Researcher: The target is a PqqD family protein from Nostocales, possibly one domain of it: MNQVTSILNQKLSIPENVLAQELNGEIVILNMDSETYYSLNSVGSRIWQLLANSENVETAMQQLLQIYLVDETALLRDVTEFVKELSKEELLISYDSQELEEESLL

The starting nanobody, numbered sequentially along its chain, is: QVQLVESGGGLVQAGGSLRLSCAASGSTSTILGVGWYRQAPGKERELVAAIDFIEDTTYYADSVKGRFTISRDNAKNTVYLQMNSLKPEDTAVYYCAALKSRLGLYYWGQGTQVTVSS

Predicted complex (target, then binder):
């Protein structure tokens, strides 16, 4: 199991302390805890929202490959780096989707 | 995390010059480029100049072309905006923004005020 396979199983969500407002196809983001402003251009905005609304990263990747004419290996590298950067800034939280299913057996 | 600190703003007479600095600290190795934006009272924030660290190319808005120059000093992790022939219309808060991902994630500084008096 390498790092690429591990990310594909992750389920991502946007933390509650993150405020986002769409403006002209871009998203302006405030992390309320750090009081730091970010933005995403139109492409980044679409990918961030898709990652947060997909069952896991693999599902999001499948949709992105249908939307964009890009090399799969290059896209996965860019998405992996994007998720890493967003997580460092606390703009995404990740869960292993397999762990979530196991916890629901109660 | 990355911190961006703008400096070099102030009050200057029309026709004068200022040099803005955007100093980056923290996790700077993932920065792909830096842009300078400005926002005047009652107006939308606009891109003024940018430098792409990968292709080593620059961009300038038409309103500042020939008057402003963006440059970087890799040893200091600093990007500069040299502003010459300043006009009252250049009065704004100037922000630097760092591109942190090829997929369009930008991290913003807190801004520095530039005021150009007639």
């Amino acid at each position: 199991m390498n790092q690429v396979t591990s990310i594909l199983n992750q389920k991502l969500s946007i933390p509650e302390n993150v405020l986002a407002q769409e403006l002209n196809g871009e998203i302006v983001i405030l992390n309320m805890d750090s009081e730091t402003y970010y933005s995403l251009n139109s492409v980044g905005s679409r990918i961030w929202q898709l990652l947060a609304n997909s069952e896991n990263v693999e599902t999001a990747m499948q949709q992105l490959l249908q939307i964009y004419l890009v090399d799969e290996t290059a896209l996965l590298r860019d998405v992996t780096e994007f998720v890493k950067e967003l997580s460092k800034e606390e703009l995404l939280i990740s869960y292993d989707s397999q762990e979530l299913e196991e916890e629901s057996l109660l | 995390q990355v911190q961006l600190v703008e400096s070099g703003g102030g009050l200057v007479q029309a026709g004068g010059s200022l040099r803005l600095s955007c100093a980056a600290s923290g996790s700077t190795s993932t920065i792909l480029g830096v842009g300078w934006y400005r926002q005047a009272p009652g107006k939308e924030r606009e891109l003024v100049a940018a430098i792409d660290f990968i292709e080593d190319t620059t961009y300038y808005a038409d309103s500042v072309k020939g008057r402003f120059t963006i440059s970087r000093d890799n040893a200091k992790n600093t990007v500069y905006l040299q502003m010459n022939s300043l006009k009252p219309e250049d009065t704004a808060v100037y922000y630097c923004a760092a591109l942190k991902s090829r997929l369009g994630l930008y991290y913003w500084g807190q801004g520095t005020q530039v005021t150009v008096s007639s």

Modeller: Every structure and binding effect here comes from a model's assessment of the predicted interface, not from measurement.

Researcher: The first trial changes the nanobody's threonine 30 to valine in CDR1 and leucine 105 to phenylalanine in CDR3. What happens?

Modeller: It ranks about level with the starting design, which remains the parent. Valine lacks a hydroxyl, and position 30 loses its hydrogen bond and packing with the target's Glu85. Phe105 keeps the leucine's contacts with target Tyr38, Leu40, Glu85 and Leu86, and also reaches Phe82, Glu89 and Leu91. A loss and a gain may cancel, or neither may matter much.

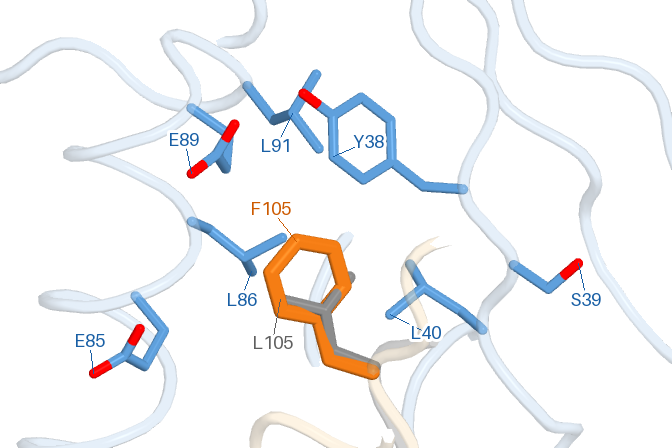
Leucine 105 to phenylalanine, with the old side chain gray, the new one orange, and target residues including Tyr38, Leu40 and Leu86 blue. Throughout, dashed lines are the polar contacts of just the one model drawn; some don't hold up in repeat predictions, and the text doesn't count them.

Researcher: What about glycine 104 to tyrosine with tyrosine 106 to glycine, both in CDR3?

Modeller: Predicted binding is far weaker. In the parent, Gly104 and Tyr106 form backbone-to-backbone hydrogen bonds with the target's Asn41 and Ser39, respectively, and Tyr106 also packs against Ser39. The variant has no reliable placement on the target. Added bulk at 104 or added flexibility at 106 could each disturb that pairing.

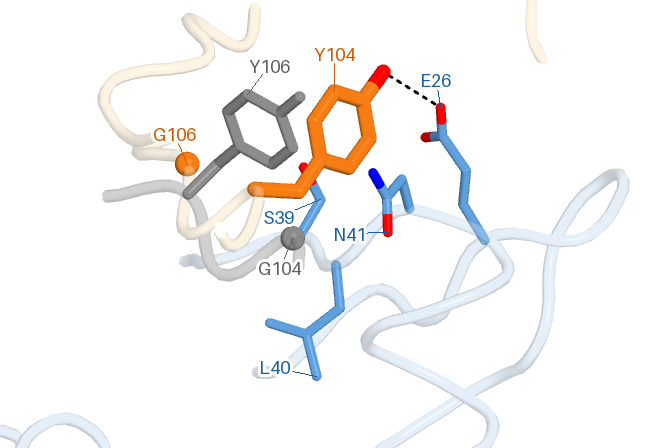
Glycine 104 to tyrosine and tyrosine 106 to glycine, beside target Ser39, Leu40 and Asn41.

Researcher: And glycine 104 to glutamine with leucine 105 to tryptophan?

Modeller: This ranks far below the parent, and the model cannot settle on a bound arrangement. Both substitutions add bulk, one where the nanobody's backbone meets target Asn41 and the other where its leucine lies against target Leu40 and Leu86. Crowding is plausible at either position.

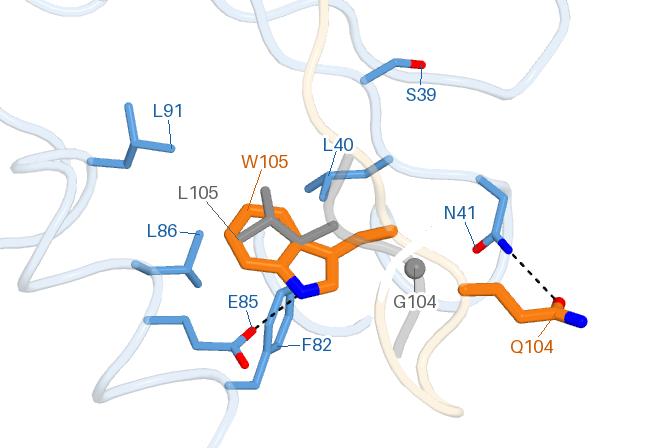
Glycine 104 to glutamine and leucine 105 to tryptophan, near target Leu40, Asn41 and Leu86.

Researcher: How does leucine 103 to tyrosine do on its own?

Modeller: It ranks worse. The parent's Leu103, also in CDR3, makes a backbone hydrogen bond with target Gly44 and packs among Ile47, Asp78, Val79 and Phe82, all on target helices. With tyrosine the pose becomes uncertain. That largely hydrophobic site may suit a branched aliphatic side chain better than a long, flat ring.

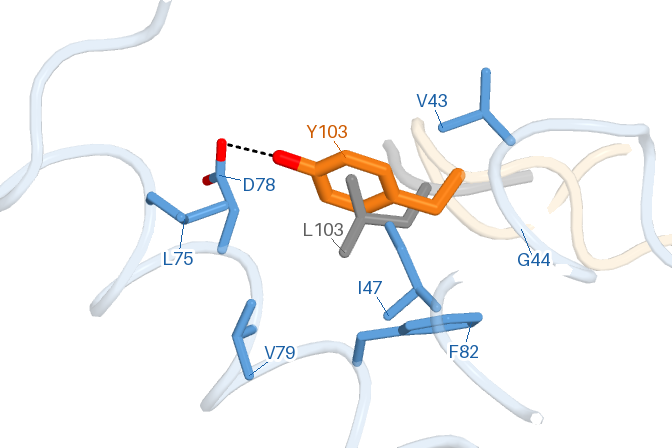
Leucine 103 to tyrosine, among target Gly44, Ile47, Asp78, Val79 and Phe82.

Researcher: Suppose the only substitution is glycine 104 to alanine.

Modeller: Predicted binding weakens sharply. One added methyl group is enough to leave no dependable pose, where glycine had its backbone bonded to target Asn41. I infer that there is either no room for a side chain or a backbone bend that only glycine adopts easily.

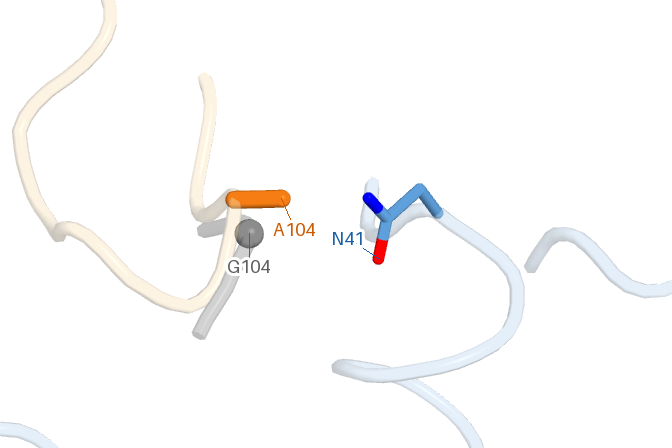
Glycine 104 to alanine, next to target Asn41.

Researcher: And glycine 104 to leucine?

Modeller: That also ranks much worse, with no trustworthy placement. Leucine offers more hydrophobic surface than alanine, but the parent's contact with target Asn41 runs through the backbone, and a larger side chain would relieve neither crowding nor backbone strain.

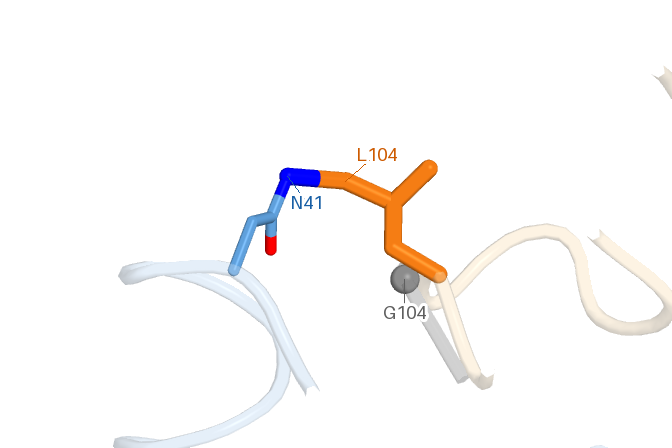
Glycine 104 to leucine, next to target Asn41.

Researcher: What comes of arginine 102 to tyrosine together with glycine 104 to threonine?

Modeller: Predicted binding is much weaker, and the complex is uncertain. The parent's Arg102, in CDR3, only grazes target Asp78, and tyrosine removes the positive charge near that acid. Threonine puts a branched side chain at the position that bonds to target Asn41. Losing the glycine could explain the result, so it says little about position 102.

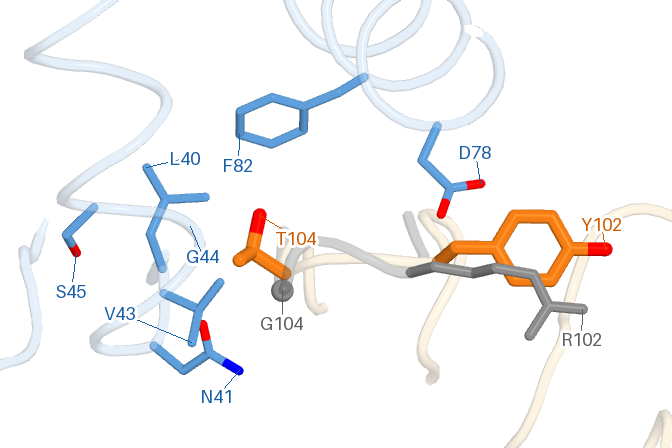
Arginine 102 to tyrosine and glycine 104 to threonine, near target Asn41, Asp78 and Phe82.

Researcher: How about leucine 103 to tryptophan with leucine 105 to threonine?

Modeller: The pair ranks far worse and yields no credible pose. In the parent, these leucines supply much of the hydrophobic packing, Leu103 against target Ile47 and Phe82, and Leu105 against Leu40 and Leu86. Tryptophan may overfill the first site while the smaller, polar threonine underfills the second, but their effects cannot be separated.

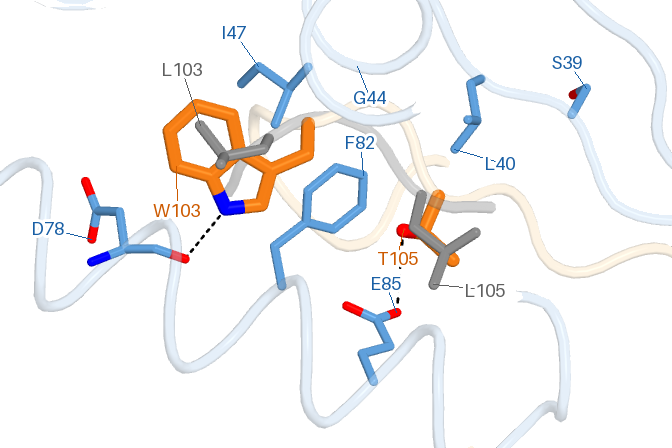
Leucine 103 to tryptophan and leucine 105 to threonine, with target Leu40, Ile47 and Phe82.

Researcher: What does leucine 103 to phenylalanine do?

Modeller: It ranks below the parent. As with tyrosine, no clear pose replaces the leucine's fit against target Ile47, Val79 and Phe82. Phenylalanine has no hydroxyl, so the shared difficulty is probably the ring's size or shape.

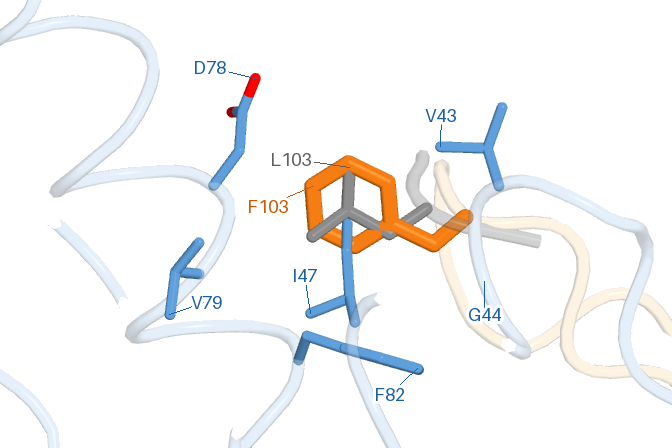
Leucine 103 to phenylalanine, among target Ile47, Asp78, Val79 and Phe82.

Researcher: And leucine 105 to arginine?

Modeller: Predicted binding drops steeply, and the nanobody's placement is in doubt. Although the parent's leucine touches the acidic target Glu85, its other partners are Tyr38, Leu40 and Leu86. Burying a charge among those side chains is likely to be costly.

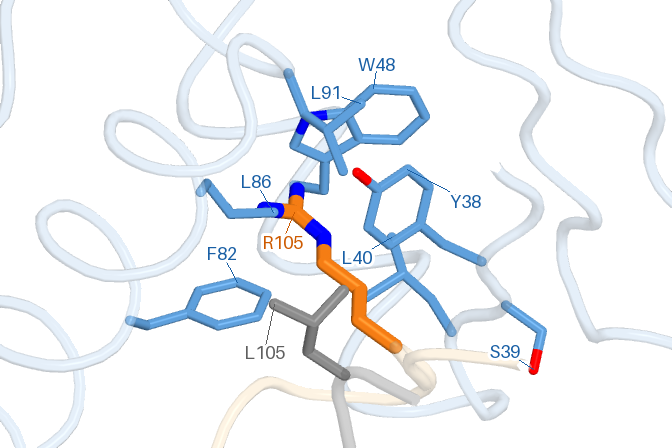
Leucine 105 to arginine, laid onto the parent's pose near target Tyr38, Leu40 and Leu86.

Researcher: Take lysine 100 to leucine with tyrosine 106 to phenylalanine, both in CDR3.

Modeller: This ranks far better and becomes the parent, carrying both substitutions forward. Lys100 had a salt bridge with target Glu85, whereas Leu100 packs against Glu89. Phe106 keeps the backbone hydrogen bond to target Ser39 but loses the packing there. An exposed salt bridge can be worth little, and leucine may sit well against the nonpolar stem of a glutamate. Still, neither substitution can be credited alone.

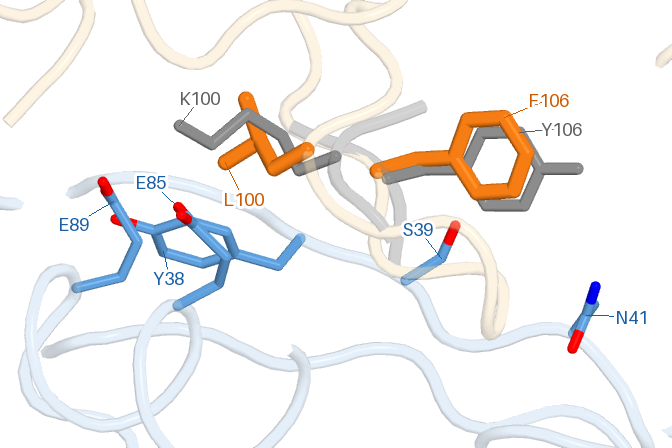
Lysine 100 to leucine and tyrosine 106 to phenylalanine, with target Ser39, Glu85 and Glu89.

Researcher: On that parent, what about leucine 103 to proline and glycine 104 to arginine?

Modeller: It ranks far worse, without a convincing pose. The original residues make backbone hydrogen bonds with target Gly44 and Asn41. Proline restricts the backbone and removes its amide hydrogen, while arginine adds a long side chain where even alanine is poorly tolerated. Either could be enough.

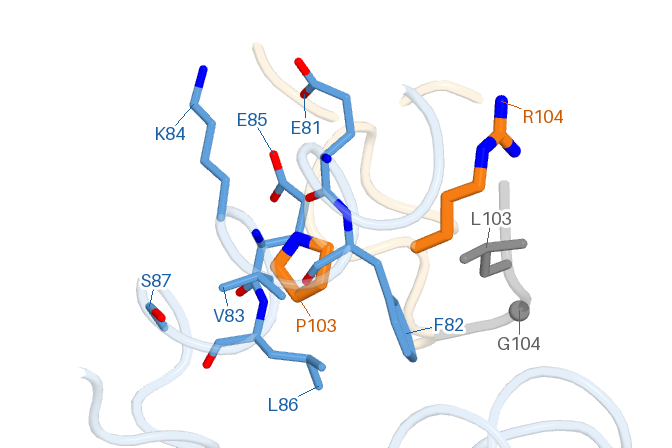
Leucine 103 to proline and glycine 104 to arginine, laid onto the parent's pose with target Glu81, Phe82, Glu85 and Leu86.

Researcher: How does tyrosine 107 to serine fare?

Modeller: Predicted binding is stronger, so Ser107 joins the parent. The tyrosine, at the end of CDR3, packed against target Thr36 and Tyr38, and serine touches only Tyr38. The contacts do not explain the gain, though they suggest the ring is dispensable.

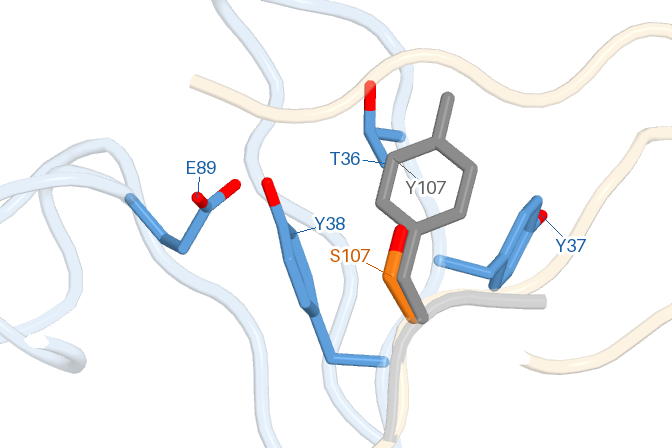
Tyrosine 107 to serine, beside target Thr36, Tyr37 and Tyr38.

Researcher: And leucine 100 to tyrosine?

Modeller: That ranks much worse. Tyr100 packs against target Glu85 as well as Glu89, but the nanobody's framework residue Val2 loses its backbone hydrogen bond to Glu89. The larger ring may disturb how that glutamate meets the nanobody's N-terminus, at a cost the extra packing does not repay.

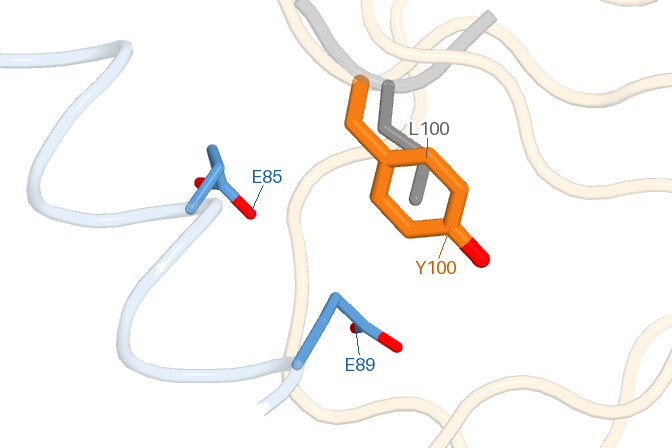
Leucine 100 to tyrosine, beside target Glu85 and Glu89.

Researcher: What happens with leucine 105 to proline?

Modeller: Predicted binding is far weaker, and no pose is well supported. Proline cannot reach as far as leucine toward target Tyr38, Leu40 and Leu86. It also constrains the chain between the nanobody's Gly104 and Phe106, whose backbones both bond to the target, so it may upset packing and pairing together.

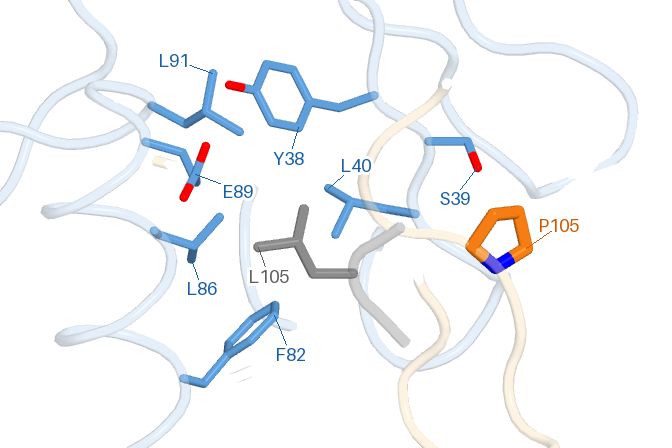
Leucine 105 to proline, laid onto the parent's pose near target Tyr38, Leu40 and Leu86.

Researcher: What about serine 101 to tyrosine, in CDR3?

Modeller: It falls far below the parent in the ranking. There, Ser101 hydrogen bonds to target Glu81 and packs against Phe82 and Glu85. With tyrosine the model finds no reliable arrangement, perhaps because a ring cannot fit so close to that helix.

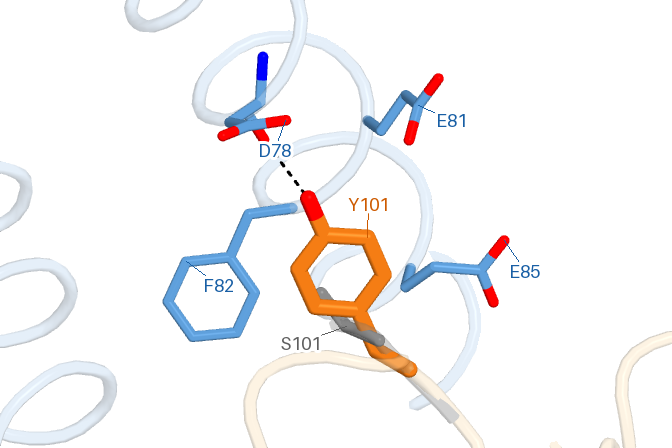
Serine 101 to tyrosine, near target Asp78, Glu81, Phe82 and Glu85.

Researcher: Suppose we combine phenylalanine 106 to tyrosine with serine 107 to leucine.

Modeller: The combination ranks better, and both substitutions pass into the new parent. Position 106 keeps its backbone bond to target Ser39 and position 107 still packs against Tyr38, while the nanobody's Thr30 loses its hydrogen bond to target Glu85. Leucine may cover the Tyr38 ring better than serine, but the contacts show no clear cause and neither substitution is isolated.

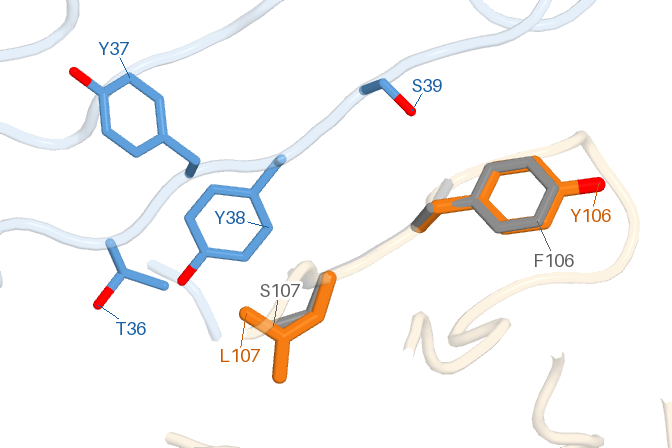
Phenylalanine 106 to tyrosine and serine 107 to leucine, along target Thr36, Tyr37, Tyr38 and Ser39.

Researcher: And serine 101 to glutamine with leucine 105 to alanine?

Modeller: Predicted binding is much weaker. In this parent Ser101 packs against target Glu85, while Gln101 also reaches Glu81 and Phe82 and hydrogen bonds to the backbone of Asp78. Ala105, however, only brushes target Ser39, Leu40 and Leu86, where leucine packed against Tyr38, Leu40, Glu85 and Leu86. Elsewhere, the nanobody's Leu100 gains contact with target Tyr38, and its Leu103 loses Val79. Lost hydrophobic packing is a likely cause, though the glutamine may contribute.

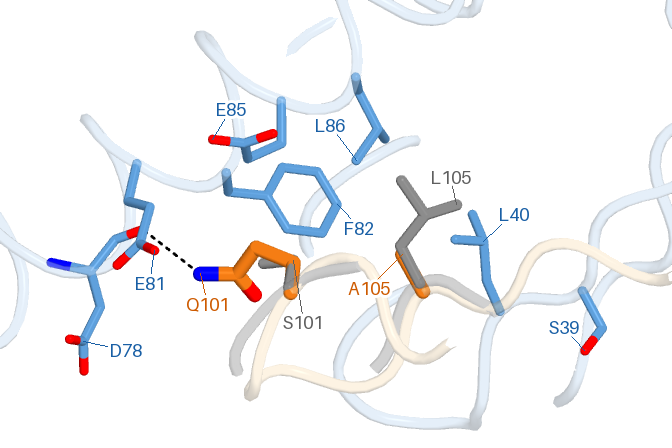
Serine 101 to glutamine and leucine 105 to alanine, with target Leu40, Asp78, Glu81, Phe82 and Leu86.

Researcher: Which design is best overall?

Modeller: It is the parent from that trial, which has a confidently predicted interface and ranks far better than the start. With Tyr106 restored, its net substitutions are lysine 100 to leucine and tyrosine 107 to leucine.

Its sequence is: QVQLVESGGGLVQAGGSLRLSCAASGSTSTILGVGWYRQAPGKERELVAAIDFIEDTTYYADSVKGRFTISRDNAKNTVYLQMNSLKPEDTAVYYCAALLSRLGLYLWGQGTQVTVSS

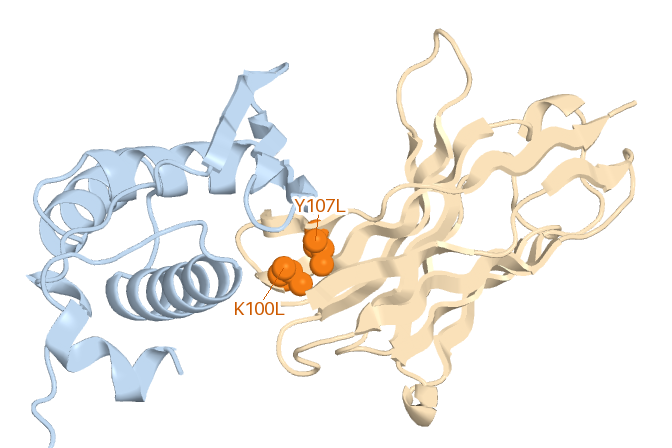
The whole final complex, with the target pale blue, the nanobody pale orange, and side chains that differ from the start as orange spheres.

Researcher: So what does this target want from a binder?

Modeller: The predictions favor a CDR3 that pairs its backbone with the target while placing leucines against hydrophobic surfaces. The nanobody's Leu103, Gly104, Tyr106 and framework Trp108 make backbone hydrogen bonds with target Gly44, Asn41, Ser39 and Tyr37, respectively. Position 104 favors glycine, and 103 prefers leucine to an aromatic ring between the target's helices. Position 105 needs a substantial hydrophobic side chain against target Leu40 and Leu86, with leucine retained and phenylalanine apparently tolerated.

Around that core, the best design has Leu100 against target Glu89, which the nanobody's Gln1 and Val2 also contact. It has a small serine at 101, Arg102 in a salt bridge with target Asp78, and Leu107 against Tyr38. Either tyrosine or phenylalanine appears workable at 106.

The predictions argue against any side chain at 104, aromatics at 103, arginine or proline at 105, and tyrosine at 100 or 101. Shrinking 105 also looks risky, although it appears only in pairs. Extra contacts alone do not make a design rank better, and they seem least useful when they disturb the leucine packing or the existing backbone hydrogen bonds.